Minibinder design against a TetR family regulator from Burkholderiaceae

The site on this TetR family transcriptional regulator is a mostly helical surface where aliphatic and aromatic side chains lie among charged ones. A binder has to cover the greasy parts while leaving the charges either paired or exposed to water.

Target sequence: MREVARELGVDAALIAHHFGTKETLWLAVVEQIAELAVPMFDAMRALRTSPLPHRDRVRRAIELCVDHEFDEPDMGMFFSTAATEVGGRLDRLQEQIVRPYYDVMFPLLSDAVEAGVIRPVEPTVLFFMIASAIGTTVSYSHMMLEYTSLPTQPDAFRKAVVDVAFNVVGG

Starting binder, 77 residues: HDRDEFLELQEAFQDLMEEVAKAKENPGDRKNLDDLLKAAMKLVDDIRKSRSDDRDMRRFRSRVIFIVAFVLEEFFF

The predicted pose of the binder on its target:
């Protein structure tokens, strides 16, 4: 690039500025989105040491996930489009959002499987399926209106999503 | 104070949307893409500096940050 830029009279600093700036902006955007989830992560982390039975810890974690998605309805859409990327943009998403989320949720699921209070399934696969289902269901609820008016009733819709997600984990 | 911060964020968001419209009208124009990127950078910087805990302000900031993410995906990635 430098040899070609010099030969063509193109400012190498201008090329480097454009390339580095959009990648830096992506990181800043991902960091801002990750900050929206910190209260949920903190609440889930606290569940691991709570006096609740393991089954109830999992239900509470699901409630926290659903509550977060209702508060931030764009999160599921963002994740489904951004997660199809590879390379550096995916690395930032993994580092800032997915790994912190997995780190707080996986132990709750794994403990409950080991305790025999939820279905004996692979907890990493369970995490990805539940997180994706909650995010997509809430983010794309406008499509659901063709089949039911439930999304127009926020409290009932929220409860239905929690109940279905908890039933899927075998709670 | 919160009203002034909200107005500044709204202006920065409107500036971004104007630059999006320009970039759509003349696809691939380098100046339009440079201006769009600058508007997006300004808006994200304003969001990061925002101190308001007001619920409507938090929802506005979150909505706008996702829009910036989608703009980056559409025009730059």
């Amino acid at each position: 690039m430098r040899e070609v830029a010099r030969e063509l009279g193109v400012d190498a600093a201008l090329i480097a500025h454009h390339f580095g700036t959009k990648e830096t902006l992506w990181l800043a955007v991902v960091e801002q989105i990750a900050e929206l989830a910190v209260p949920m992560f903190d609440a889930m982390r606290a569940l691991r040491t709570s006096p609740l039975p393991h089954r109830d810890r999992v239900r509470r974690a699901i409630e926290l996930c659903v509550d977060h998605e209702f508060d931030e309805p764009d999160m599921g859409m963002f994740f489904s489009t951004a997660a199809t990327e590879v390379g550096g943009r995916l690395d930032r998403l993994q580092e800032q959002i997915v790994r912190p989320y997995y780190d707080v949720m996986f132990p709750l699921l794994s403990d409950a499987v080991e305790a025999g209070v939820i279905r004996p399934v692979e907890p990493t696969v369970l995490f990805f399926m539940i997180a994706s289902a909650i995010g997509t269901t809430v983010s794309y609820s406008h499509m659901m209106l063709e089949y039911t008016s439930l999304p127009t009733q926020p409290d009932a819709f929220r409860k239905a999503v929690v109940d279905v997600a908890f039933n899927v984990v075998g709670g | 104070h919160d009203r002034d911060e909200f107005l500044e964020l709204q202006e920065a968001f409107q500036d971004l949307m104007e630059e999006v419209a320009k970039a759509k009208e003349n696809p691939g124009d380098r100046k339009n893409l440079d201006d769009l990127l600058k508007a997006a950078m300004k808006l994200v910087d304003d969001i990061r500096k925002s101190r308001s805990d007001d619920r409507d302000m938090r929802r506005f900031r979150s909505r706008v940050i996702f829009i910036v993410a989608f703009v980056l995906e559409e025009f730059f990635f």

All structures and binding changes here come from computation, not measurement. Each variant is made from the best design so far, the incumbent, and compared with it.

1. With D34G and L72D, predicted affinity goes down sharply. In the incumbent, binder D34 on helix 2 hydrogen-bonds to target H18, and binder L72 on helix 3 rests against target L25 and W26. The variant has no reliable pose. Burying a carboxylate is probably costly, but the lost hydrogen bond may also matter.

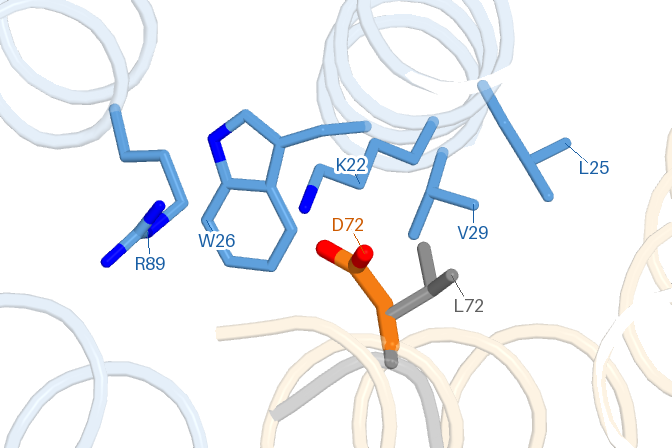
L72D beside target K22, L25 and W26, with the old side chain gray, the new one orange and target residues blue. Only one of the repeated predictions is pictured each time, with dashes for its possible hydrogen bonds; only those that persist from model to model count as bonds in the text.

2. L37F and M41S together are expected to improve binding, and the variant becomes the incumbent. On helix 2, F37 keeps the leucine's contacts with target T21 and K22 and adds L25. S41 only grazes L25, where methionine lay against both T21 and L25, and binder V68 loosens from target V29. The ring may fill space that the methionine vacates, though neither edit is tested alone.

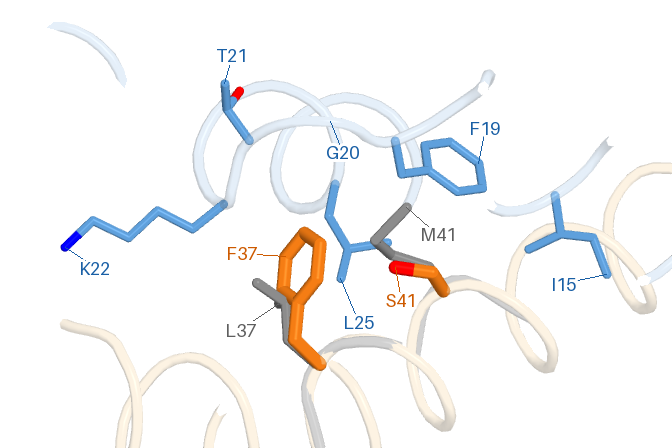
L37F and M41S near target T21, K22 and L25.

3. Introducing E8R, D45S and F66A greatly decreases modelled affinity. Binder E8 on helix 1 and D45 on helix 2 have no lasting target contacts, whereas F66 on helix 3 nestles among target I33, L36, D74, M75 and F78. No dependable complex emerges. Losing that ring is the likeliest cause, since alanine cannot fill its space.

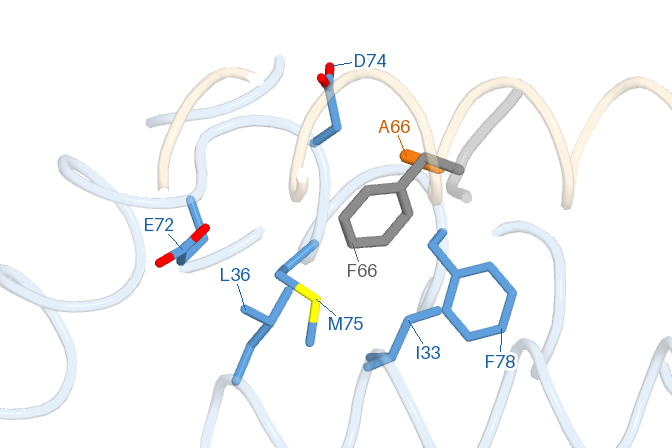
F66A among target I33, L36, D74, M75 and F78.

4. Taken together, L7V, I65V and L72I appear in the model to disfavor binding strongly. Binder L7 on helix 1 is outside the interface, while on helix 3, I65 meets target V29, Q32 and I33, and L72 meets L25 and W26. The variant's placement is uncertain. These edits stay hydrophobic, so side-chain length or branching may matter.

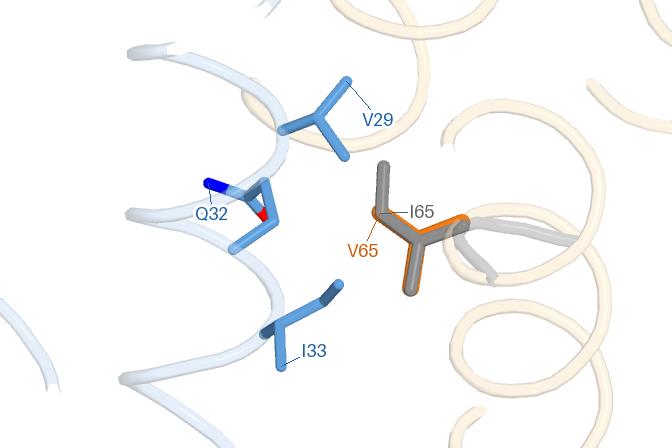
I65V next to target V29, Q32 and I33.

5. Predicted affinity for the A69V, L72R variant falls steeply. On helix 3, the incumbent's A69 sits against target F78, and L72 against L25 and W26. The model settles on no pose. Valine may crowd a tight spot, or arginine may bring charge into a nonpolar one.

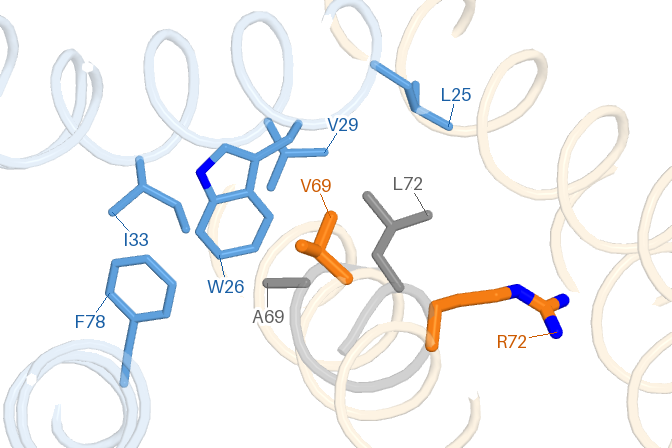
A69V and L72R with target L25, W26 and F78.

6. L72M is expected to improve binding and is carried forward. Methionine contacts the same target residues as leucine, L25 and W26, and neighboring binder E73 gains a hydrogen bond to target T81. The flexible, unbranched chain plausibly fits better while staying nonpolar, unlike the charged or beta-branched replacements tried earlier.

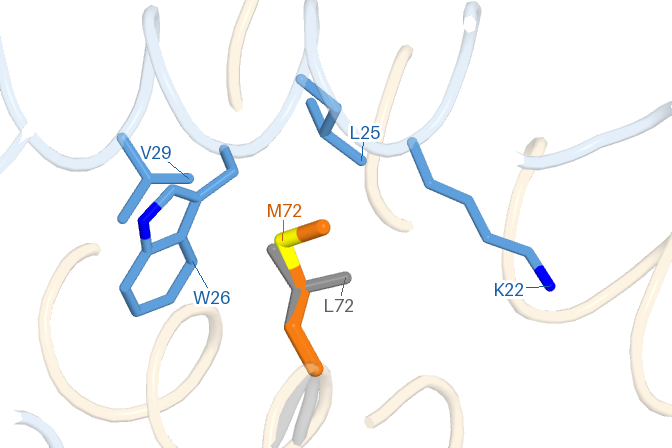
L72M against target L25 and W26.

7. Introducing R30V, A40K and F66D lowers computed affinity by a wide margin. On helix 2, binder R30 leans on target L14 and A40 brushes L25, while F66 occupies its largely hydrophobic pocket. The variant cannot be placed with confidence. Aspartate at 66 would put an acid near target D74, a plausible penalty, though the other edits may contribute.

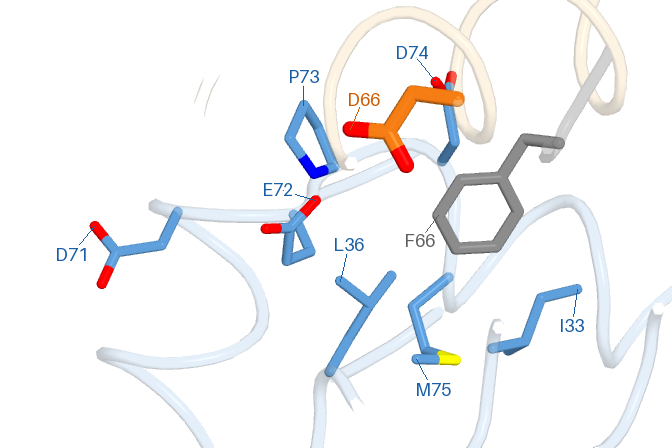
F66D near target I33, L36, D74 and M75.

8. As a set, F13Y, A69G and E73M appear to favor binding in the model, giving a new incumbent. Binder E73 touched target W26 and hydrogen-bonded to T81, but lay near the like-charged E85. M73 spreads across W26, F78, T81, A82 and R89. G69 only skims W26, V29 and F78, where alanine pressed on F78, and position 13 on helix 1 stays out of contact. Binder V44 and I47 lose touch with target A28 and Q32. Trading repulsion for nonpolar contact probably helps, but no edit is isolated.

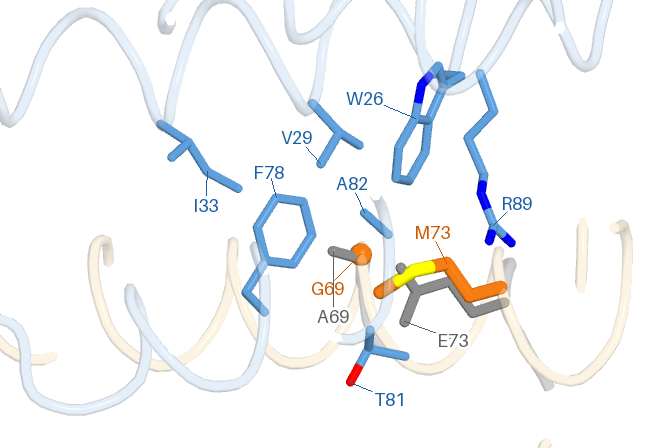
E73M and A69G with target W26, F78, T81, A82 and R89.

9. Predicted affinity for the D46L variant stays about the same, and the incumbent stands. Neither side chain at this helix 2 position holds a target contact. Binder V44 and I47 regain target A28 and Q32 while M73 loses R89, with little net effect.

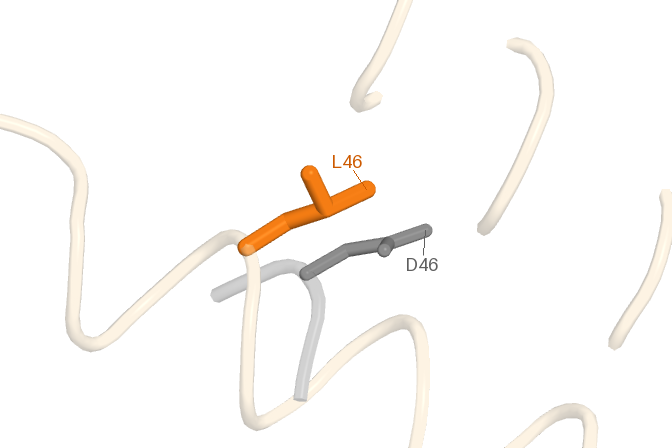
D46L, with no target residue close enough to be drawn.

10. A40P, S62T and G69K are expected to weaken binding severely. Binder A40 lightly touches target L25, S62 on helix 3 contacts L36 and hydrogen-bonds to target E72, and G69 lies close to W26, V29 and F78. No trustworthy pose results. Proline may disrupt helix 2, lysine may not fit the nonpolar space at 69, and threonine adds a branch at 62.

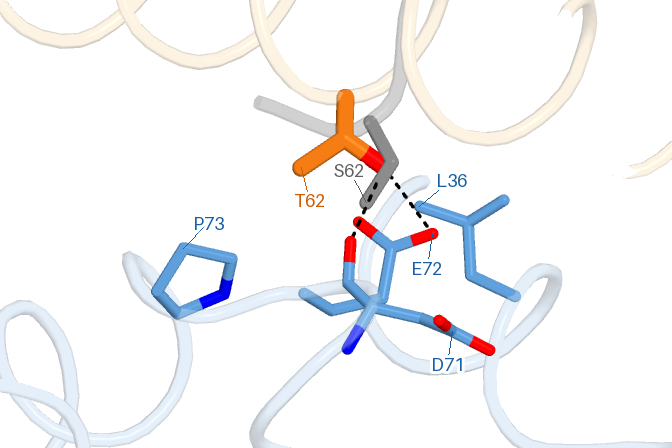
S62T beside target L36 and E72.

11. Introducing R63L greatly decreases predicted affinity. At this helix 3 position, both residues only graze target D74, although the arginine formed a salt bridge with it in the starting design. Binder M73 loses target R89, V44 and I47 regain their contacts, and R48 gains a salt bridge to target E31. These changes do not explain so large a drop. A positive charge near D74 may help even without close contact.

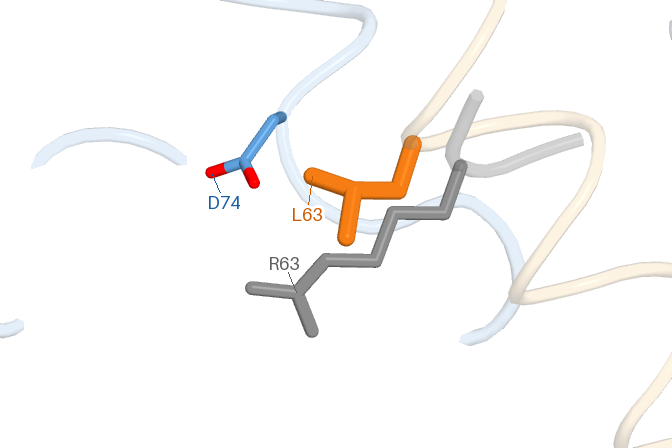
R63L near target D74.

12. Taken together, S41M, I65V and F77L appear strongly unfavorable for modelled binding. The incumbent's S41 is marginal to target L25, I65 covers V29, Q32 and I33, and F77, just beyond helix 3, lies against K22, W26 and R89. The variant has no well-defined pose. Two edits shrink contacting side chains, and the restored methionine may compete for space with binder F37. I65V also appears in variant 4, but never alone.

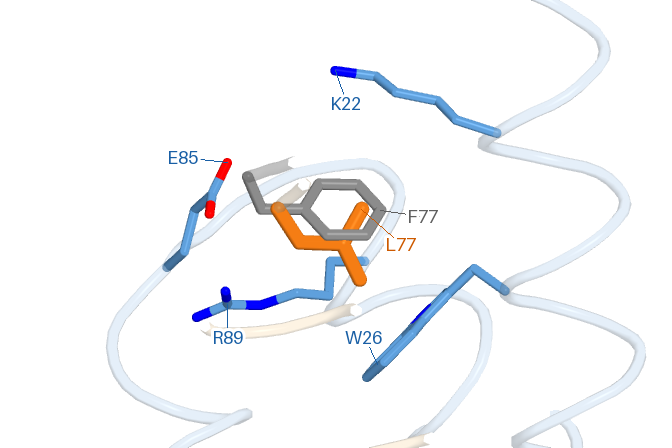
F77L with target K22, W26 and R89.

13. Predicted affinity for the F66M variant goes down. Methionine retains target I33, M75 and F78 but gives up L36 and D74. Binder M73 also loses target R89, and binder F76 loses its backbone hydrogen bond to target K22. A nonpolar chain evidently preserves part of the fit, while the broad ring seems to fill the pocket better.

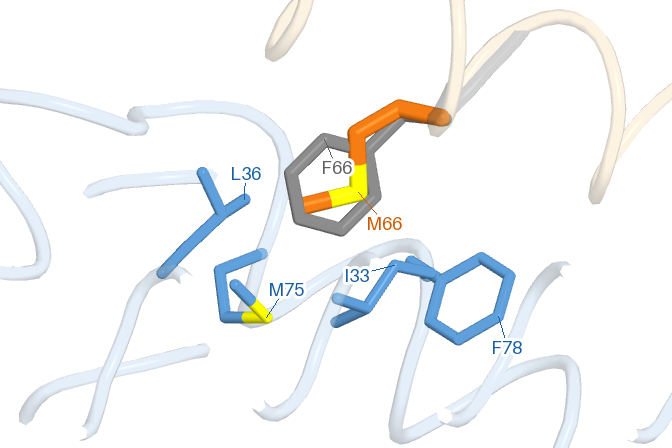
F66M among target I33, L36, M75 and F78.

14. F37T and F66I are expected to weaken binding greatly. Binder T37 loses the ring's hold on target T21, K22 and L25. I66 touches Q32, I33 and D74 but not L36, M75 or F78, and the binder adopts a different pose. Removing a ring from each contacting helix probably undermines the original arrangement.

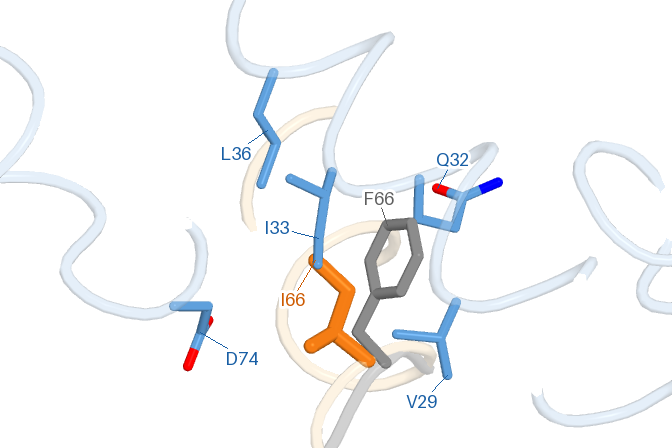
F66I near target Q32, I33 and D74.

15. Introducing V44I and R63F sharply reduces computed affinity. On helix 2, I44 adds target F19 and V29 to the valine's contact with L25, while F63 remains at the fringe of D74. Binder R48 gains target A28 and a salt bridge to E31, but I65 loses V29 and M73 loses R89. Isoleucine may displace binder I65, although variant 11 suggests that losing the arginine could suffice.

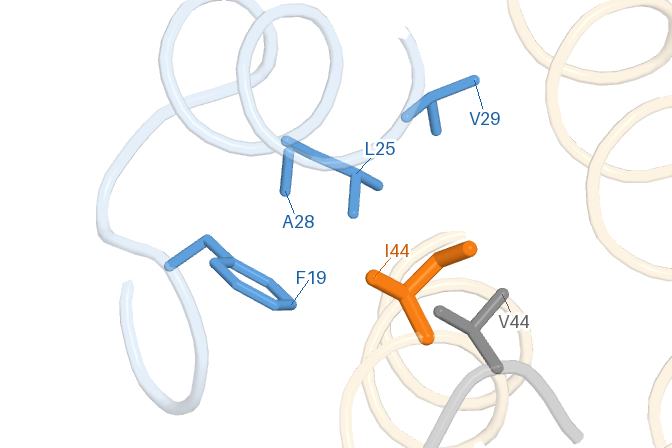
V44I with target F19, L25 and V29.

16. In combination, R48S, V68L and G69W appear to disfavor binding heavily in the model. Binder S48 on helix 2 keeps little of the arginine's contact with target Q32, while L68 on helix 3 closes on V29. W69 reaches W26, V29, I33, F78, T81 and A82, but the pose shifts. Binder F70 loses target F78 and M73 loses W26 and F78, although V44 and I47 regain A28 and Q32. The indole probably pushes its neighbors off the surface.

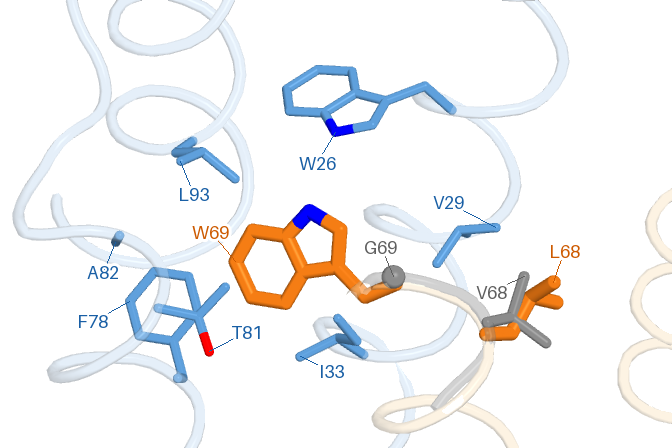
G69W and V68L with target W26, V29, I33 and F78.

The best design overall is variant 8, which carries F13Y, L37F, M41S, A69G, L72M and E73M. It is predicted to bind far better than the start, and its interface is modelled with confidence.

Final binder: HDRDEFLELQEAYQDLMEEVAKAKENPGDRKNLDDLFKAASKLVDDIRKSRSDDRDMRRFRSRVIFIVGFVMMEFFF

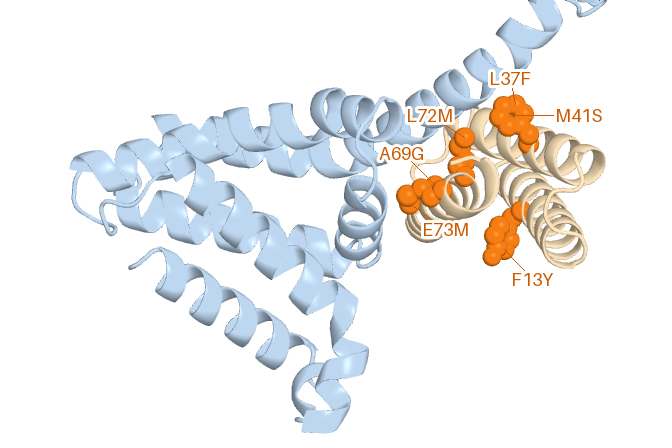
The final complex, with the target pale blue, the binder pale orange and side chains that differ from the start as orange spheres.

The predictions favor a mostly nonpolar face on binder helix 3. It carries phenylalanine at 66 in the pocket around target I33, L36, M75 and F78, and flexible methionines at 72 and 73 over target L25, W26 and F78. Binder I65, F70 and F77 extend this face, and position 69 appears best kept small. Helix 2 supports it with F37, paired with a small residue at 41, and V44, all near target L25.

At the polar edge, the favored design keeps binder R63 near target D74, S62 hydrogen-bonded to target E72, R48 against target Q32 and the F76 backbone bonded to target K22. The predictions argue against replacing F66 or R63. Less directly, because these edits come in groups, they discourage charge at 66 or 72, bulk at 69, shortening I65 and an acid near target E85.